User: Which surface of bacterial acylphosphatase does this 66-residue minibinder cover?

Target: MIARRVVVHGQVQGVFFRASCRRAAQEAGVAGWVRNRPDGTVEALFEGPHDGVRQMVEWAHHGPPHACVDRVDVTDEPPTGTSGFAVTG

Starting binder: MILTIDELLKEIENFEFSTVFGEKDKKILREFKKLIKKLKEKGADKNDEIYRDYEDDFRVFKKRVQ

The predicted pose of the binder on its target:
């Protein structure tokens, strides 16, 4: 079990990024959360099996159709044992 | 209050007629409308978790394009 936090830059708010992210996380068996930041970025935490978390970080580099992702900042996090995936803000 | 799926589809149509969009945003909204229609065909209602996520994101979409 590993955890990764991402901050996604670009045209990523108002393009259905959060809803698409939760759907993708559920399909990948990944727990965590996603939120819109006030600075226009999308922040997410992905926690789960190594392969699932890797899949979600790769997904975040593209996002939903028509999102324009310029950069993804990735940080390792200690896993907390969270279950489920939430849209928090 | 969360809109029903039929109420959201009407709101999408009203927004389409009342707002001038760029081509990218027209495509986003078209794909969104298709997704909501698919959820309705599968029997989702306003209590569906996926529907609620998309209904909330539509509010953010509207604010961005206005």
């Amino acid at each position: 079990m590993i955890a990764r936090r991402v901050v996604v830059h670009g045209q990523v708010q108002g393009v259905f990024f959060r809803a698409s992210c939760r759907r993708a996380a559920q399909e990948a068996g990944v727990a965590g959360w996603v939120r819109n930041r006030p600075d226009g970025t999308v922040e997410a935490l992905f926690e789960g099996p190594h392969d699932g978390v890797r899949q979600m970080v790769e997904w975040a580099h593209h996002g939903p159709p028509h999102a324009c992702v310029d950069r993804v900042d990735v940080t390792d996090e200690p896993p907390t044992g969270t279950s489920g995936f939430a849209v928090t803000g | 209050m969360i809109l029903t799926i039929d109420e959201l589809l009407k709101e999408i149509e009203n927004f389409e007629f009342s707002t001038v969009f760029g081509e990218k945003d027209k495509k986003i909204l078209r794909e969104f409308k298709k997704l909501i229609k698919k959820l309705k065909e599968k029997g989702a209602d306003k209590n569906d978790e996926i529907y609620r996520d998309y209904e909330d994101d539509f509010r953010v979409f509207k604010k961005r394009v206005q």

Expert: It covers the target's loop from Gln13 to Phe16, the following helix bearing Arg18 and Arg22, and nearby His66. All structures and binding effects discussed here are computed, not measured.

The binder's Ile28 and Phe32, on helix 2, and Tyr54, Phe58 and Phe61, on helix 3, gather around target Phe16. Also on helix 3, Asp56 and Asp57 form salt bridges with target Arg18, as Glu49 and Asp53 do with target Arg22. This design is the baseline until a variant improves on it.

User: What does Glu31→Arg + Ile50→Val + Phe58→Met + Phe61→Arg do to the binder?

Expert: It is predicted to weaken binding greatly, and the variant cannot be placed reliably. Losing two aromatic rings beside target Phe16 is a plausible cause, though no mutation is isolated.

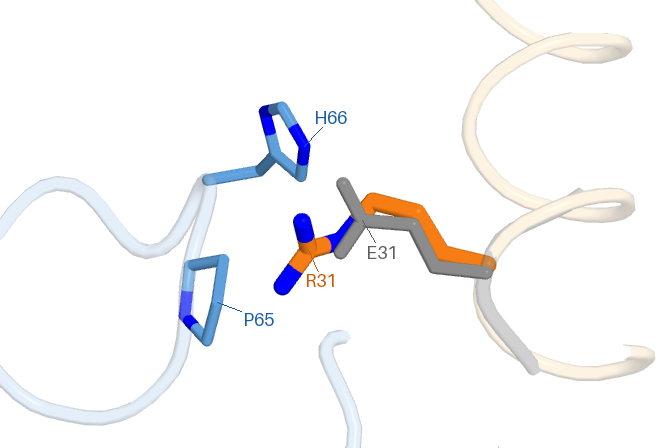
Glu31→Arg near target Pro65 and His66, overlaid on the baseline pose, with the old side chain gray, the new one orange and target residues blue. In every panel, a dashed line is a polar contact in that particular model; a bond that most other predictions lack is treated as absent in the text.

User: What about Tyr54→Ile?

Expert: Predicted binding is about the same, so tyrosine stays. Isoleucine loses the hydrogen bond to target Arg23 and only grazes target Phe16 and Ala19. Binder Glu31 and Leu35 now meet that phenylalanine, perhaps compensating.

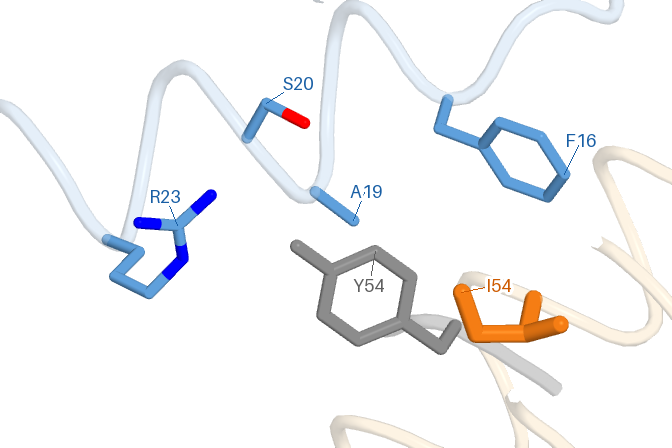
Tyr54→Ile with target Phe16, Ala19 and Arg23.

User: And Ile28→Val?

Expert: Predicted binding is weaker, with no dependable pose. Isoleucine rests against target Val15, Phe16 and His66, and valine, one carbon smaller, may fill that space less well.

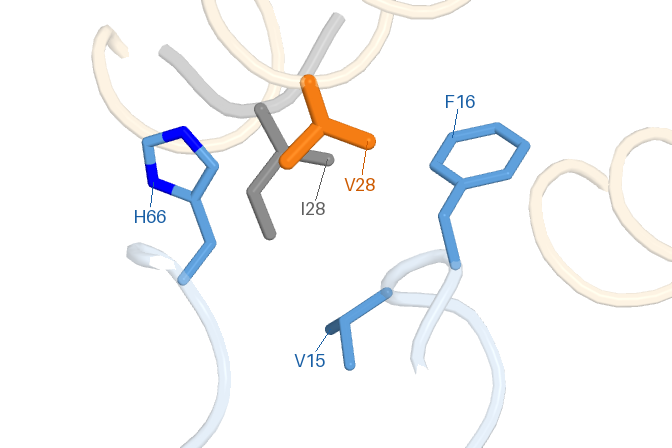
Ile28→Val with target Val15, Phe16 and His66.

User: How does Lys38→Glu + Val60→Ile fare?

Expert: The pair is predicted to strengthen binding and enters the baseline. On helix 3, Val60 only skims the target, whereas Ile60 lies against its Gln13 and Gly14. Position 38, on helix 2, has no lasting contact either way. A closer fit to the loop may explain the gain, but the charge change could contribute.

Elsewhere, binder Glu31 and Leu35 gain contact with target Phe16, and binder Asp53 trades target Ala19 for Val87. The binder's Lys24 loses its hydrogen bond to target Gln11, and its Lys27 eases off target His66.

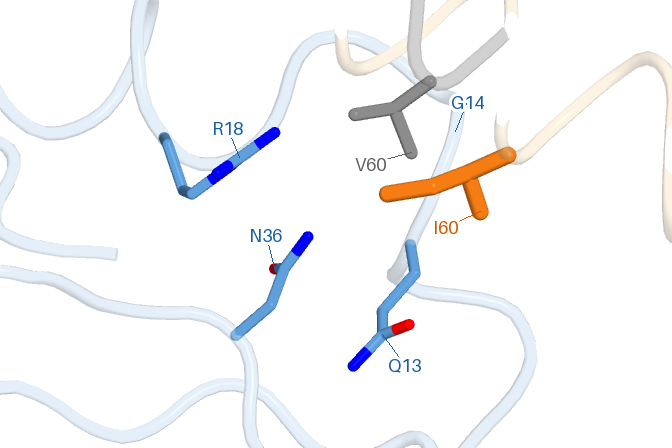
Val60→Ile with target Gln13, Gly14, Arg18 and Asn36.

User: What happens with Ile28→Ala + Glu31→Trp + Asp53→Gly + Arg64→Asn?

Expert: Predicted binding is much weaker, and the placement is uncertain. Binder positions 28 and 31 both touch target Phe16 and His66, so shrinking one while enlarging the other may spoil the fit. The other mutations put contacts with target Val87 and Gln11 at risk.

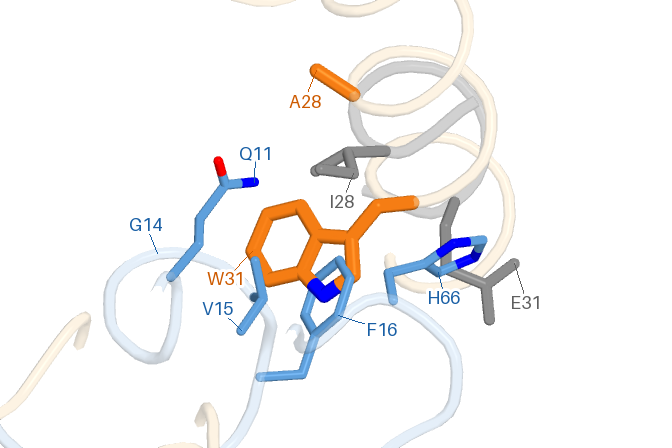
Ile28→Ala + Glu31→Trp, overlaid on the baseline pose near target Phe16 and His66.

User: And Lys24→Gln + Leu35→Val + Glu49→Ala + Asp57→Asn?

Expert: This set is predicted to weaken binding sharply, leaving no trustworthy pose. It removes the binder charges at 49 and 57 that pair with target Arg22 and Arg18, a possible cause among several changes.

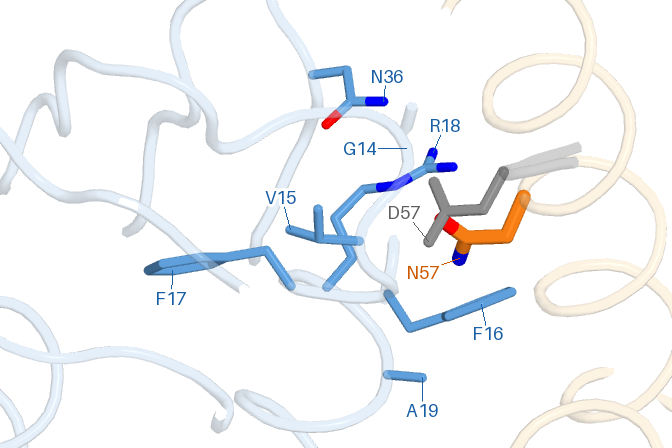
Asp57→Asn with target Gly14, Phe16 and Arg18.

User: What about Asp57→Phe + Arg64→Tyr?

Expert: Predicted binding is far weaker, and no clear arrangement emerges. Binder Asp57 pairs with target Arg18 and hydrogen-bonds to the backbone of target Phe16, and a phenylalanine side chain can do neither. Replacing binder Arg64, which touches target Gln11, may add to the cost.

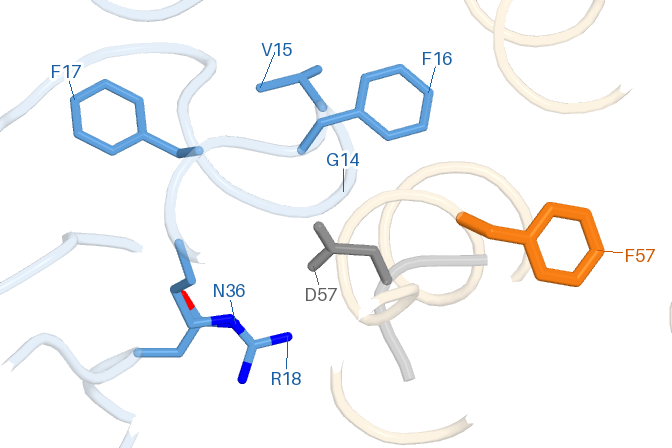
Asp57→Phe, overlaid on the baseline pose near target Phe16 and Arg18.

User: How does Ile28→Met + Tyr54→Val compare?

Expert: It is predicted to weaken binding greatly. Methionine keeps contact with target Phe16 and His66 and adds Val15, but valine loses target Ala19 and hardly reaches Phe16. That points toward position 54 without clearing the methionine.

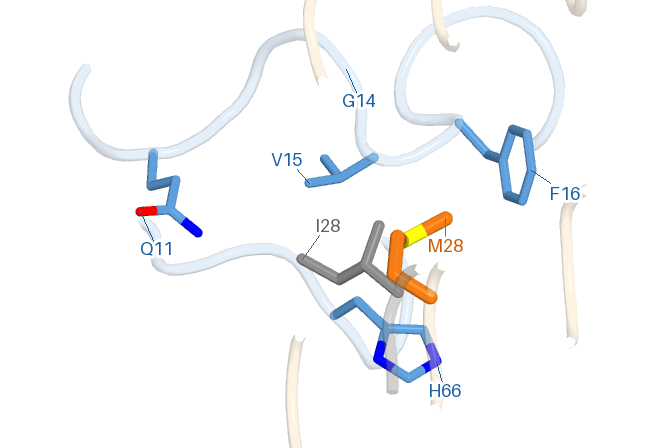
Ile28→Met with target Val15, Phe16 and His66.

User: And Phe32→Arg + Leu35→Lys + Glu49→Gln + Ile60→Met?

Expert: Much weaker binding is predicted, with the pose unresolved. Two hydrophobic neighbors of target Phe16 become charged, which probably suits the site poorly. The salt bridge to target Arg22 also loses its acid, and the side chain against target Gln13 and Gly14 changes shape.

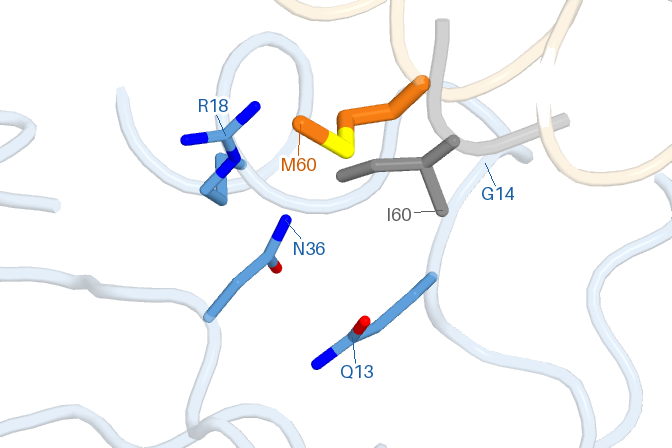
Ile60→Met with target Gln13 and Gly14.

User: What does Lys27→Glu do?

Expert: Predicted binding is stronger, and Glu27 joins the baseline. Both side chains at this helix 2 position merely brush target His66, so contacts don't explain the gain. Added negative charge might suit this arginine-bearing surface.

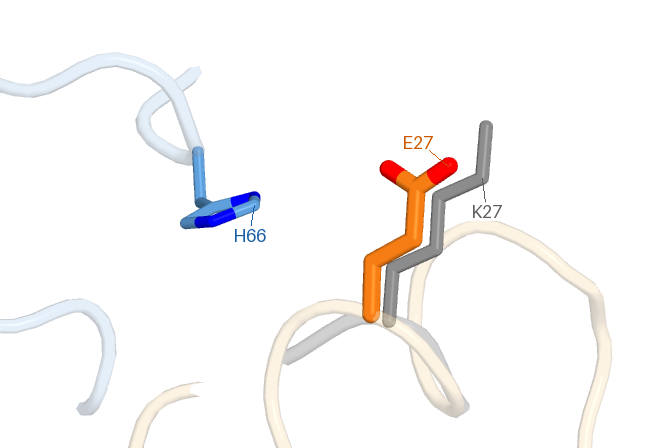
Lys27→Glu beside target His66.

User: And Arg59→Met?

Expert: Predicted binding is essentially unchanged, and Arg59 stays. Neither residue at this helix 3 position steadily engages the target.

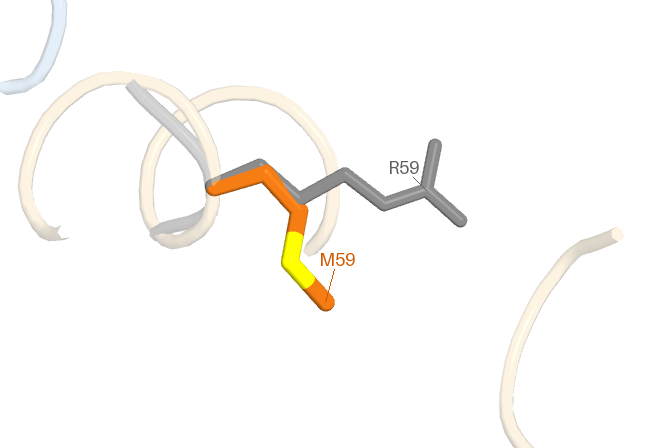
Arg59→Met, with no target residue near enough to show.

User: What about Lys34→Arg + Tyr54→Ile?

Expert: Together they are predicted to weaken binding severely. Binder position 54 lets go of target Phe16 and Ala19, and binder Ile28 also loses Phe16. Position 34, on helix 2, stays off the target, so reduced coverage of that ring seems the likelier cause.

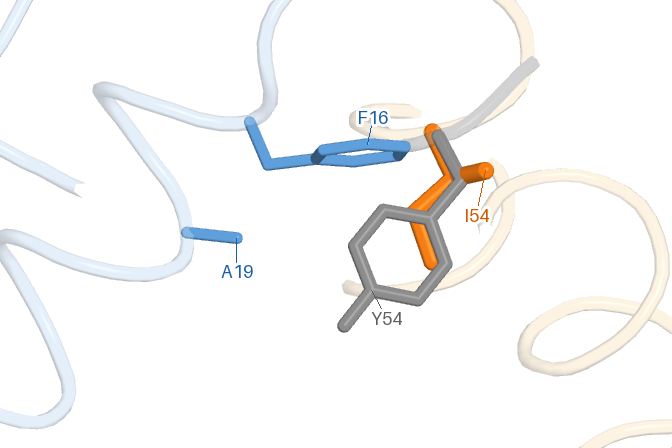
Tyr54→Ile with target Phe16 and Ala19.

User: How does Phe61→His fare?

Expert: Predicted binding is far weaker. Either ring only grazes target Gly14, and although binder Ile28 loses target Phe16, other contacts appear, so the explanation is incomplete. A more polar ring may disturb the binder's hydrophobic packing.

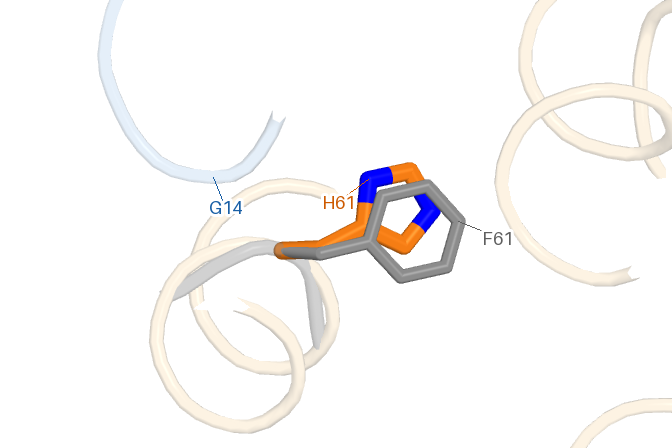
Phe61→His beside target Gly14.

User: And Lys34→Arg alone?

Expert: It leaves predicted binding about level and is not kept. Neither side chain has a stable target contact. This suggests that Tyr54→Ile drives the loss when the two are paired, despite being tolerated in the starting design.

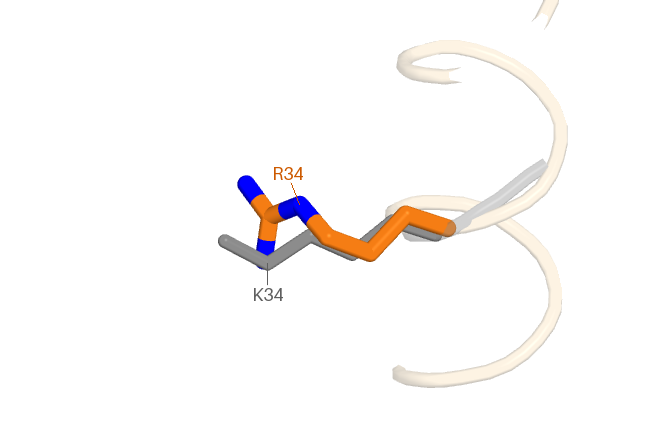
Lys34→Arg, with no target residue close enough to draw.

User: What happens with Phe32→Tyr + Leu35→Phe?

Expert: The variant is predicted to weaken binding greatly. Tyrosine still meets target Phe16, but the new phenylalanine contacts target Arg23 instead. Binder Asp57 loses its hydrogen bond to the target backbone, although binder Glu27 gains one to target His66. The added bulk may crowd the pocket.

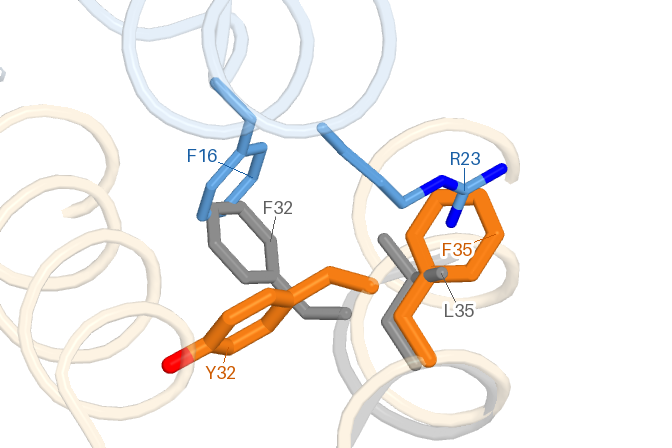
Phe32→Tyr + Leu35→Phe near target Phe16 and Arg23, with the baseline overlaid on the variant's pose.

User: And Glu31→Arg + Ile60→Glu?

Expert: Predicted binding is much weaker, without a credible pose. One mutation reverses a charge beside target Phe16 and His66, and the other puts a carboxylate where isoleucine covers target Gln13 and Gly14. Either could be responsible.

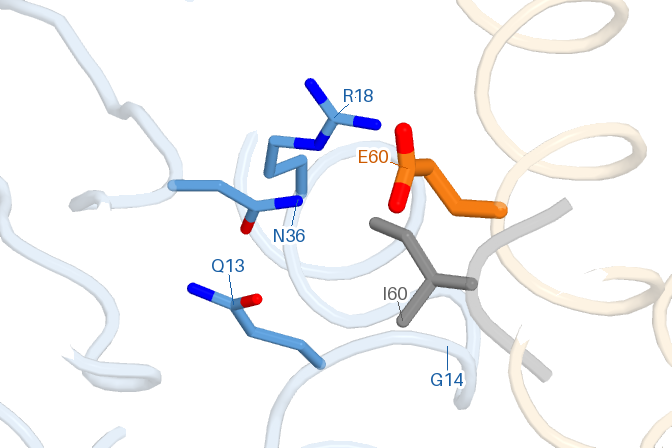
Ile60→Glu with target Gln13, Gly14 and Arg18.

User: What about Ile5→Pro + Ser18→Thr + Leu35→Val + Tyr54→Ile?

Expert: This combination is predicted to strengthen binding and becomes the baseline. Binder Val35 and Ile54 both touch target Phe16, though binder Ile28 no longer does and position 54 gives up target Ala19. Binder Asp57 adds a hydrogen bond to the backbone of target Gly14, while binder Phe61 and Glu27 settle against target Gly14 and His66, respectively.

The two smaller side chains may let the loop seat differently, which could explain why Ile54 is accommodated here. The helix 1 mutations at 5 and 18 make no steady target contact, but indirect effects remain possible.

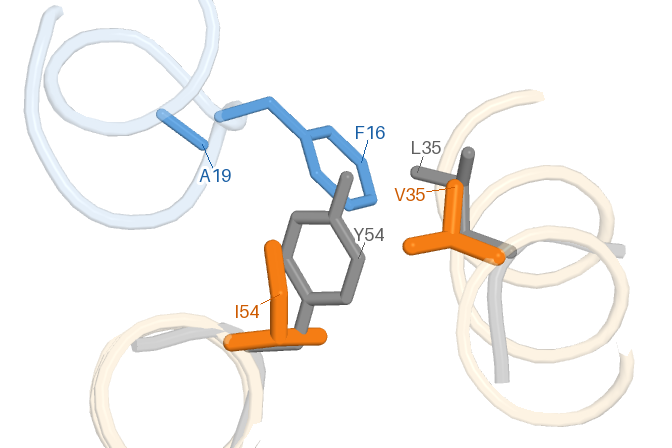
Tyr54→Ile + Leu35→Val with target Phe16 and Ala19.

User: Which design is best overall, and what does this target want?

Expert: That latest baseline is best, with far stronger predicted binding than the start and a confidently modelled interface. It carries Ile5→Pro + Ser18→Thr + Lys27→Glu + Leu35→Val + Lys38→Glu + Tyr54→Ile + Val60→Ile.

Final binder: MILTPDELLKEIENFEFTTVFGEKDKEILREFKKVIKELKEKGADKNDEIYRDIEDDFRIFKKRVQ

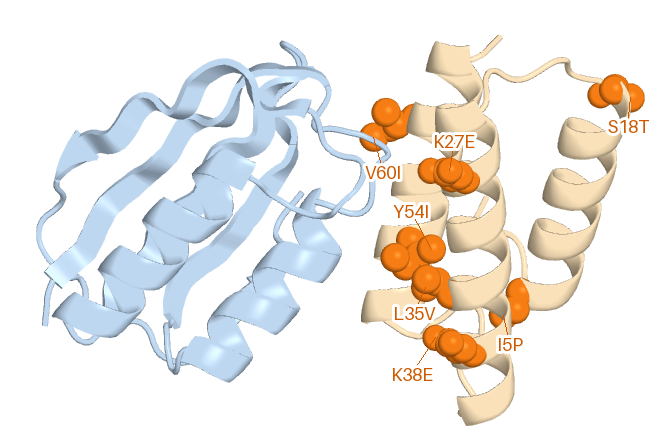
The final complex, with the target pale blue, the binder pale orange and side chains that differ from the start as orange spheres.

The predictions favor a fitted, mostly hydrophobic pocket for target Phe16, lined by binder Phe32, Val35 and Ile54 with Glu31 alongside. They favor keeping acids at binder positions 56 and 57 for target Arg18, with Asp57 also bonding to the loop's backbone. Hydrophobic Ile60 and Phe61 of the binder cover target Gly14, while binder Lys24, Glu27 and Ile28 meet target His66. Single mutations support glutamate over lysine at 27, isoleucine over valine at 28 and phenylalanine over histidine at 61.

On the less certain evidence of combined mutations, the predictions disfavor positive charge or extra bulk around the pocket, losing the acid at 57 and placing one at 60. Shrinking position 54 depends on the rest of the binder, so it is best judged together with its neighbors.